The target is NADH dehydrogenase [ubiquinone] 1 alpha subcomplex subunit 8 from Dictyostelium.

Target sequence: MESFTRAELVAQRDGVWAVCGEVFEAYEKCRMEKGSDPELCLRESTAVVGCSQKVMREIVKNCQKELNESVKCIEENNMRTIPCEEENKAFNECFDKLVAPKFL

Starting nanobody, numbered sequentially along the chain: QVQLVESGGGLVQAGGSLRLSCAASGLFSDINIVGWFRQAPGKEREFVAAILSGRYTVYADSVKGRFTISRDNSKNTQYLQMNSLKPEDTAVYYCAAREADFGSGGFRPAYWGQGTQVTVSS

All structures and outcomes here were computed rather than measured, so every statement about binding is a prediction.

The first mutant combined two CDR3 replacements, G to A at position 103 and F to Y at position 107, and underperformed the starting design in silico. Binder G103 had grazed target R43, while F107 had rested against target V19 and C51. The mutant could not be placed reliably. The added methyl or a hydroxyl in nonpolar surroundings may have been responsible, but the two were not separated.

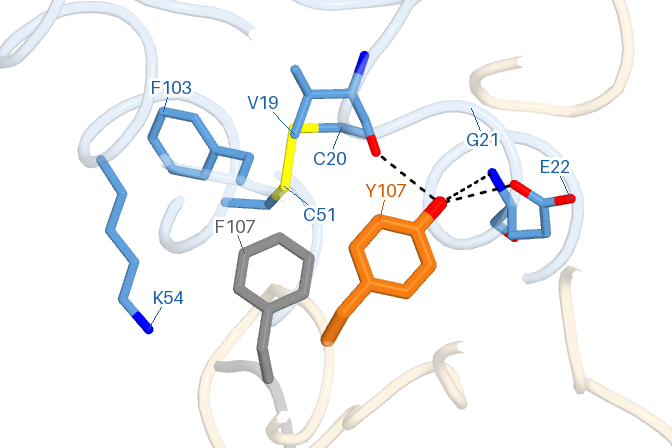
F to Y at position 107 is shown near target V19, C51 and F103, with the old side chain gray, the new one orange and target residues blue. Dashes in these pictures mark polar contacts in a single prediction; the text counts only contacts that most of the models share.

Pairing L to Y at position 52 in CDR2 with E to Q at position 99 in CDR3 gave a mutant that outperformed the start in silico. Binder L52 had touched target A18 and L104. The tyrosine lay against target V19 and A100 and hydrogen-bonded to the A100 backbone, while binder V58 lost contact with A100. Position 99 made no lasting contact before or after, so the tyrosine seemed the likelier contributor, though it was not tested alone. Both replacements were kept, making this the current lead.

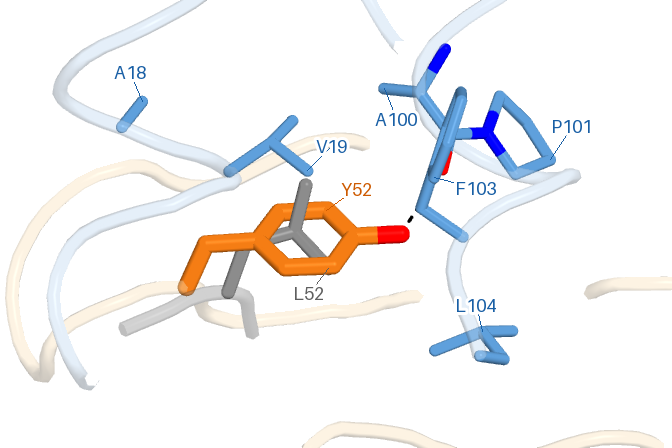
L to Y at position 52 is shown with target A18, V19, A100 and L104.

V to F at position 58 in CDR2 underperformed the current lead by a wide margin in silico. The valine had sat against target D96, and with phenylalanine no dependable binding mode emerged. The ring may have been too large for the space beside that helix.

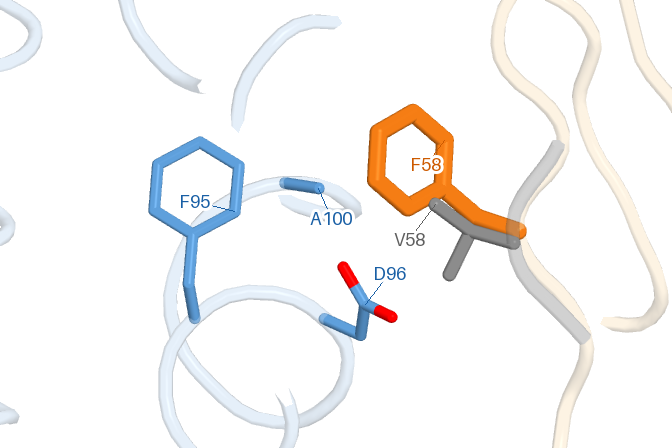
V to F at position 58 is overlaid on the earlier pose, near target F95, D96 and A100.

With Y to R at position 52, the mutant badly underperformed the current lead in silico. The tyrosine had combined contact with target V19 and A100 with a backbone hydrogen bond, whereas the arginine mutant had no trustworthy placement. Arginine can donate hydrogen bonds too, but its charge and flexibility probably suited this nonpolar patch poorly.

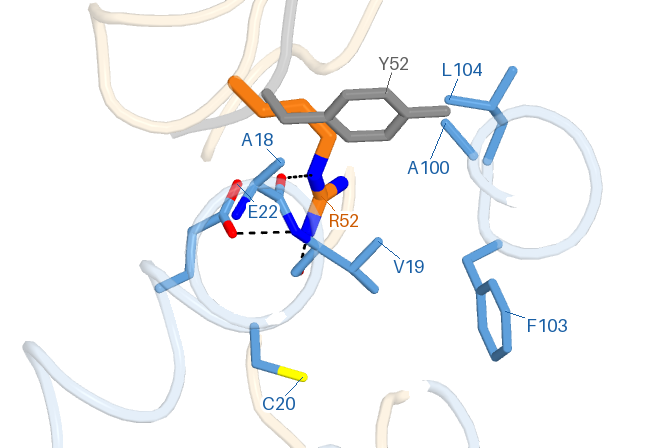
Y to R at position 52 is shown with target A18, V19 and A100.

Y to N at position 56 in CDR2 also underperformed heavily in silico. Binder Y56 had covered target A18, F95 and D96 and hydrogen-bonded to D96. Without it, the complex was uncertain. Asparagine kept a polar group but presumably lacked the reach and surface to bridge these parts of the target.

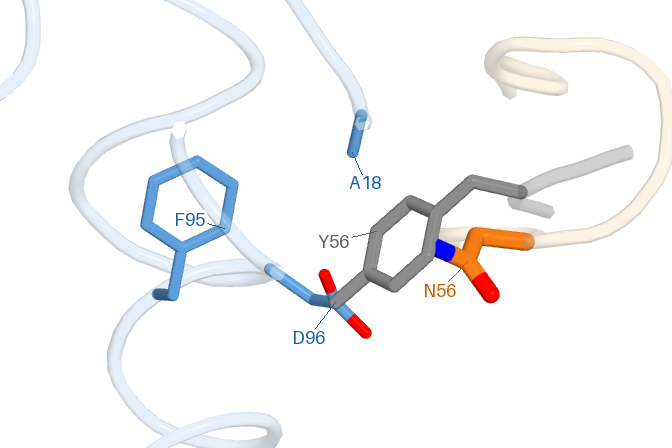
Y to N at position 56 is shown with target A18, F95 and D96.

The mutant with Y to I at position 52 sharply underperformed the current lead in silico. No convincing arrangement replaced the tyrosine's contacts with target V19 and A100. Isoleucine has neither a ring nor a hydroxyl, suggesting that hydrophobicity alone was insufficient here. Its branching near the backbone may also have hurt, since the starting leucine had allowed a defined complex.

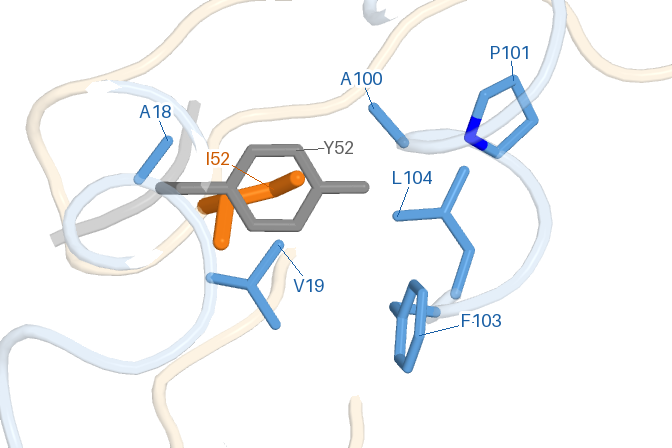
Y to I at position 52 is shown with target A18, V19, A100 and L104.

A to L at position 50 in CDR2 led to severe underperformance in silico. The alanine had only brushed target L104, and the leucine mutant could not be positioned with confidence. A light contact need not mean spare room, and the larger side chain may have crowded the target's terminal leucine.

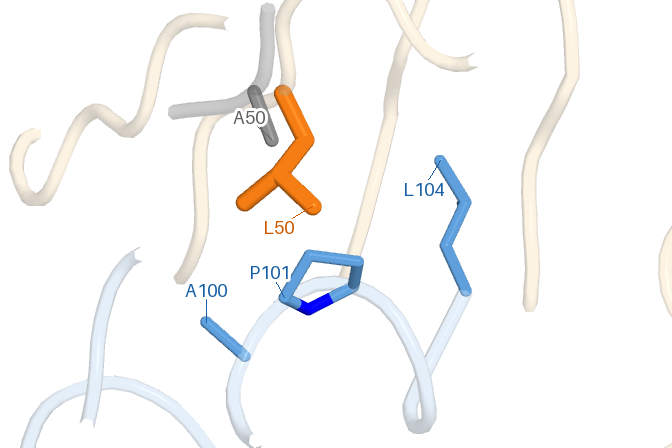
A to L at position 50 is shown with target A100, P101 and L104.

G to E at position 105 in CDR3 greatly underperformed the current lead in silico. The glycine's backbone had hydrogen-bonded to that of target C51, which required a close approach. Glutamate left the binding mode unresolved, perhaps because its side chain kept the loop off the helix.

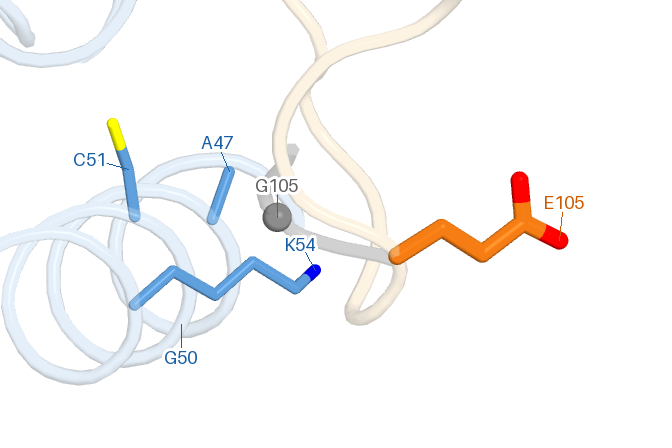
G to E at position 105 is overlaid on the earlier pose, near target G50, C51 and K54.

G to T at position 105 likewise underperformed by a large margin in silico. Again, no reliable complex took the place of the one with the backbone bond to target C51. Threonine is smaller and neutral, so charge could not explain both results. Glycine's tiny size or backbone freedom was the more plausible requirement.

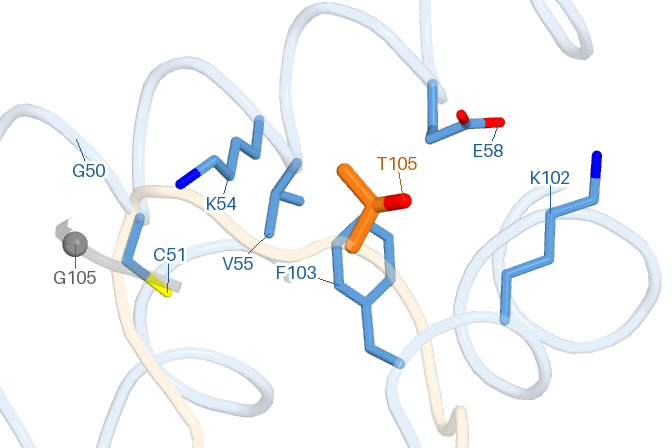
G to T at position 105 is overlaid on the earlier pose, near target C51, K54 and F103.

A mutant carrying V to E at position 58 and S to P at position 104 strongly underperformed in silico. Binder V58 had touched target D96, and binder S104 had made a backbone hydrogen bond with target K54. The mutant's placement was uncertain. Glutamate might have repelled D96, and proline might have distorted CDR3, but neither effect was isolated.

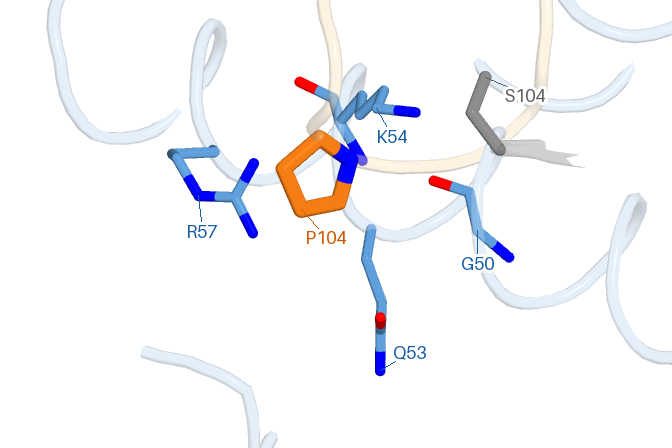
S to P at position 104 is overlaid on the earlier pose, near target G50, Q53, K54 and R57.

After F to W at position 107, the mutant underperformed the current lead in silico. Both rings lay against target C51, so the contacts did not explain the decline. The larger indole gained no new partner and may have fitted less comfortably.

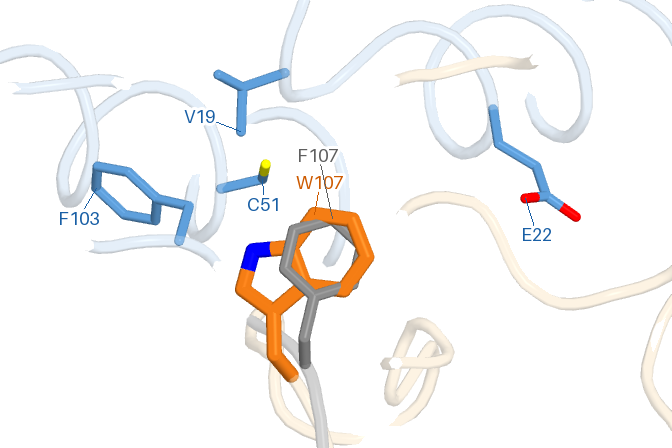
F to W at position 107 is shown with target V19, C51 and F103.

A to P at position 110 in CDR3 outperformed the current lead in silico. The alanine had skimmed target L104, while the proline made no persistent contact. Elsewhere, binder I33 gained contact with target F103, and binder A96 with target L104. Proline restricts the backbone, so it may have helped indirectly by shaping the loop around the target's C terminus. This mutant became the current lead.

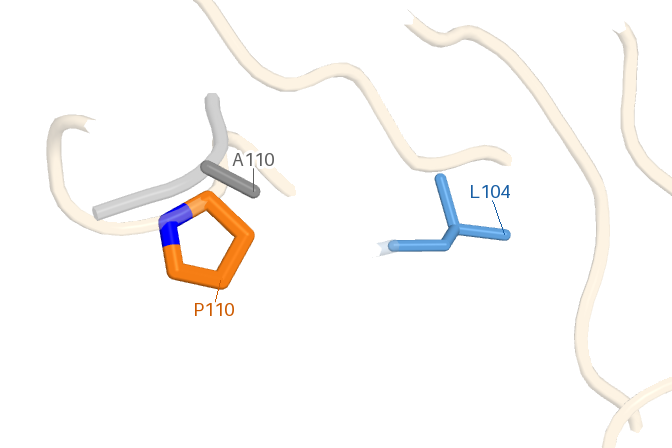
A to P at position 110 is shown with target L104.

The mutant with S to Y at position 53 in CDR2 outperformed that lead in silico. The serine had hydrogen-bonded to the backbone of target A18 and G21. The tyrosine spread across target W17, A18, G21, E22 and E25, with a backbone-to-backbone hydrogen bond to A18 and a hydrogen bond to E25. Small alanine and glycine residues leave a flat helix face, which probably suited the ring. Although binder F107 lost contact with target F103, the replacement was carried forward.

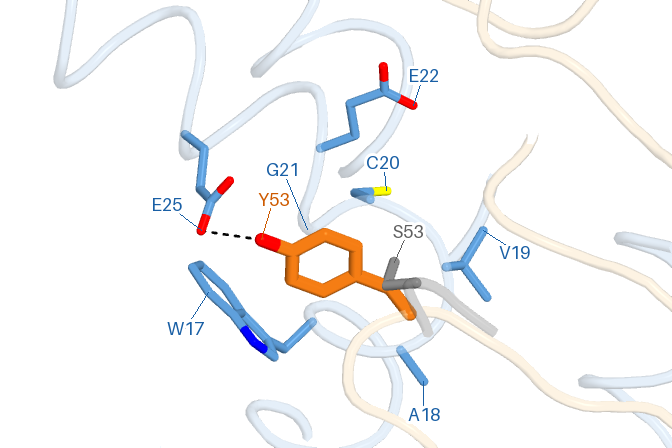
S to Y at position 53 is shown with target W17, A18, G21, E22 and E25.

Y to L at position 52 together with Y to S at position 53 restored the original residues and substantially underperformed the current lead in silico. The leucine touched target A18 and L104 but lacked the tyrosine's bond to A100. The serine hydrogen-bonded to target A18, G21 and E22 but covered much less of the helix. Binder I33 and A96 also lost target L104, and new contacts from binder F102 to target R43 and A47 evidently did not compensate. The result supported the tyrosines as a pair without apportioning the loss.

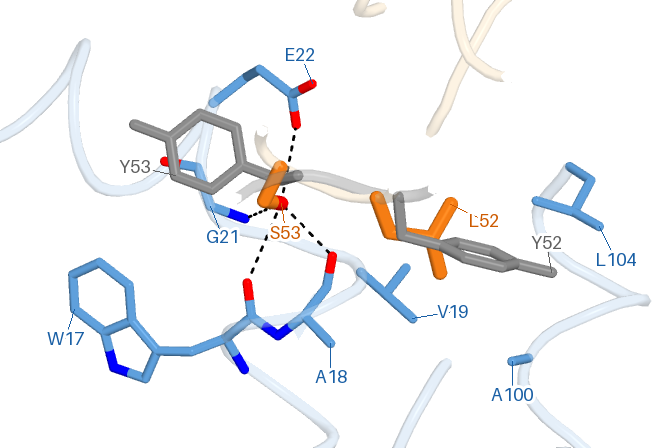
Y to L at position 52 and Y to S at position 53 are shown with target A18, G21, E22, A100 and L104.

R to Y at position 98 and F to S at position 102, both in CDR3, produced a mutant that underperformed drastically in silico. Binder R98 had hydrogen-bonded to the backbone of target F103 and L104, and binder F102 had covered target E22, V23 and A26. No credible complex remained. Losing either the polar anchor or the aromatic surface could have accounted for this.

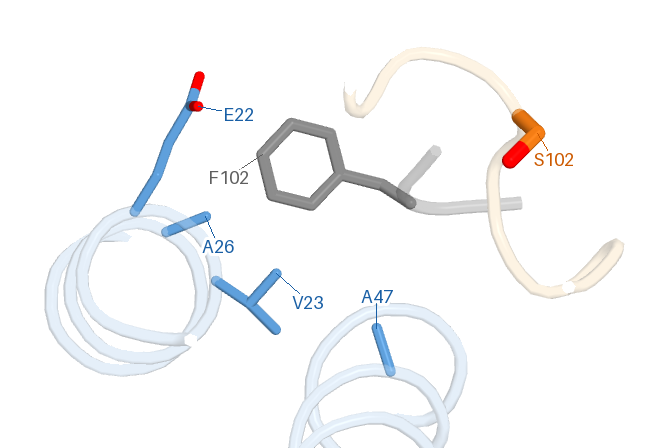
F to S at position 102 is overlaid on the earlier pose, near target E22, V23 and A26.

I to N at position 31 in CDR1 fell far short, underperforming the current lead in silico. The isoleucine had made no consistent target contact, yet the mutant adopted a different pose, with the asparagine just grazing target V10 and R13. No lost contact at this position explained the shift, though the isoleucine may have supported the loop's shape.

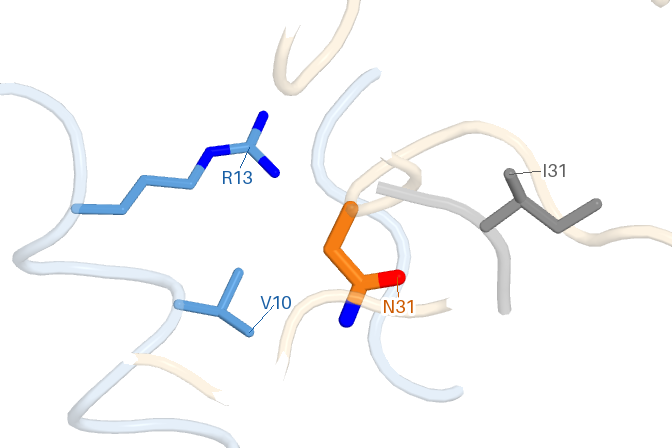
I to N at position 31 is shown near target V10 and R13, with the old binder overlaid on the new pose.

With F to L at position 107, the mutant outperformed the current lead in silico and took its place. The phenylalanine had touched target V19 and C51, whereas the leucine met target C51 and F103. Binder G105 gained a backbone hydrogen bond to target K54, although binder N32 lost contact with target E22 and binder R98 lost its bond to target L104. Considered alongside the tryptophan and the tyrosine-containing double mutant, this suggested that a compact nonpolar side chain fitted best.

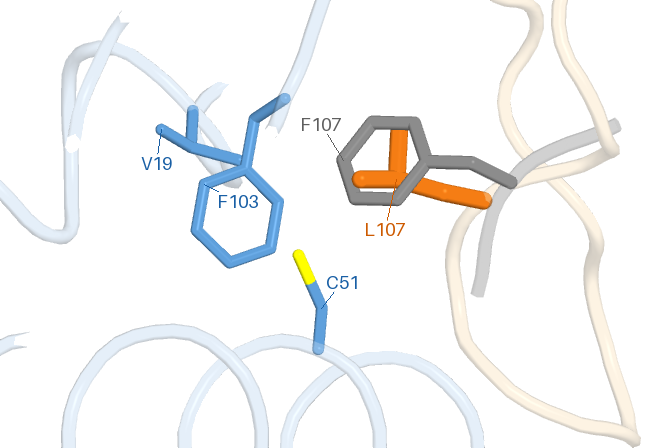
F to L at position 107 is shown with target V19, C51 and F103.

I to L at position 33 in CDR1 performed about on par with the current lead in silico. The leucine kept the isoleucine's contact with target V19 but not with target L104. Binder N32 traded a hydrogen bond to the target V19 backbone for one to target E22, binder D30 no longer sat near that like-charged glutamate, and binder Y53 gained contact with target E25. Gains and losses apparently balanced, and the replacement was not kept.

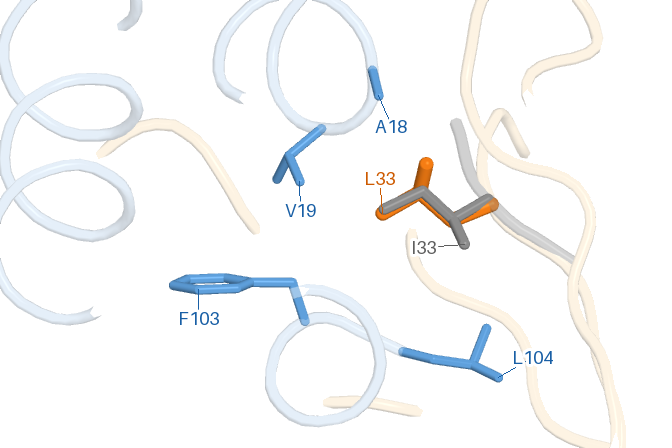
I to L at position 33 is shown with target V19, F103 and L104.

The best design carried L to Y at position 52, S to Y at 53, E to Q at 99, F to L at 107 and A to P at 110. It far outperformed the start in silico, with a confidently predicted interface.

Final sequence: QVQLVESGGGLVQAGGSLRLSCAASGLFSDINIVGWFRQAPGKEREFVAAIYYGRYTVYADSVKGRFTISRDNSKNTQYLQMNSLKPEDTAVYYCAARQADFGSGGLRPPYWGQGTQVTVSS

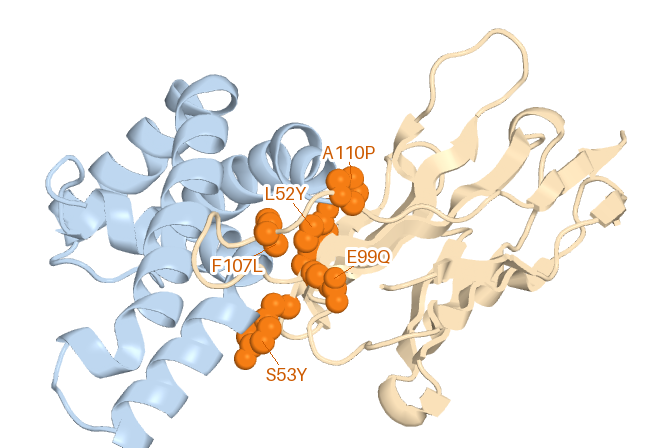
The whole final complex is shown with the target pale blue, the binder pale orange and the side chains that differ from the start as orange spheres.

The predictions favored a binder with three CDR2 tyrosines, each combining broad contact with a hydrogen bond: Y52 to the target A100 backbone, Y53 to target E25 and Y56 to target D96. They also favored enclosing target L104 with binder I33, F37, F47, A50, A96 and R98, with leucine tolerated at position 33. In CDR3, they favored glycine at 105 and leucine at 107 against target C51, and proline at 110 as a probable support for the loop. Binder F102 on target V23 and A26, and binder G103 at target R43, completed the modelled interface, though neither they nor R98 were tested singly.

The predictions argued against added bulk at binder positions 50, 58, 105 and 107, against giving up the CDR2 tyrosines, and against asparagine at position 31, even though the isoleucine there made no lasting contact with the target.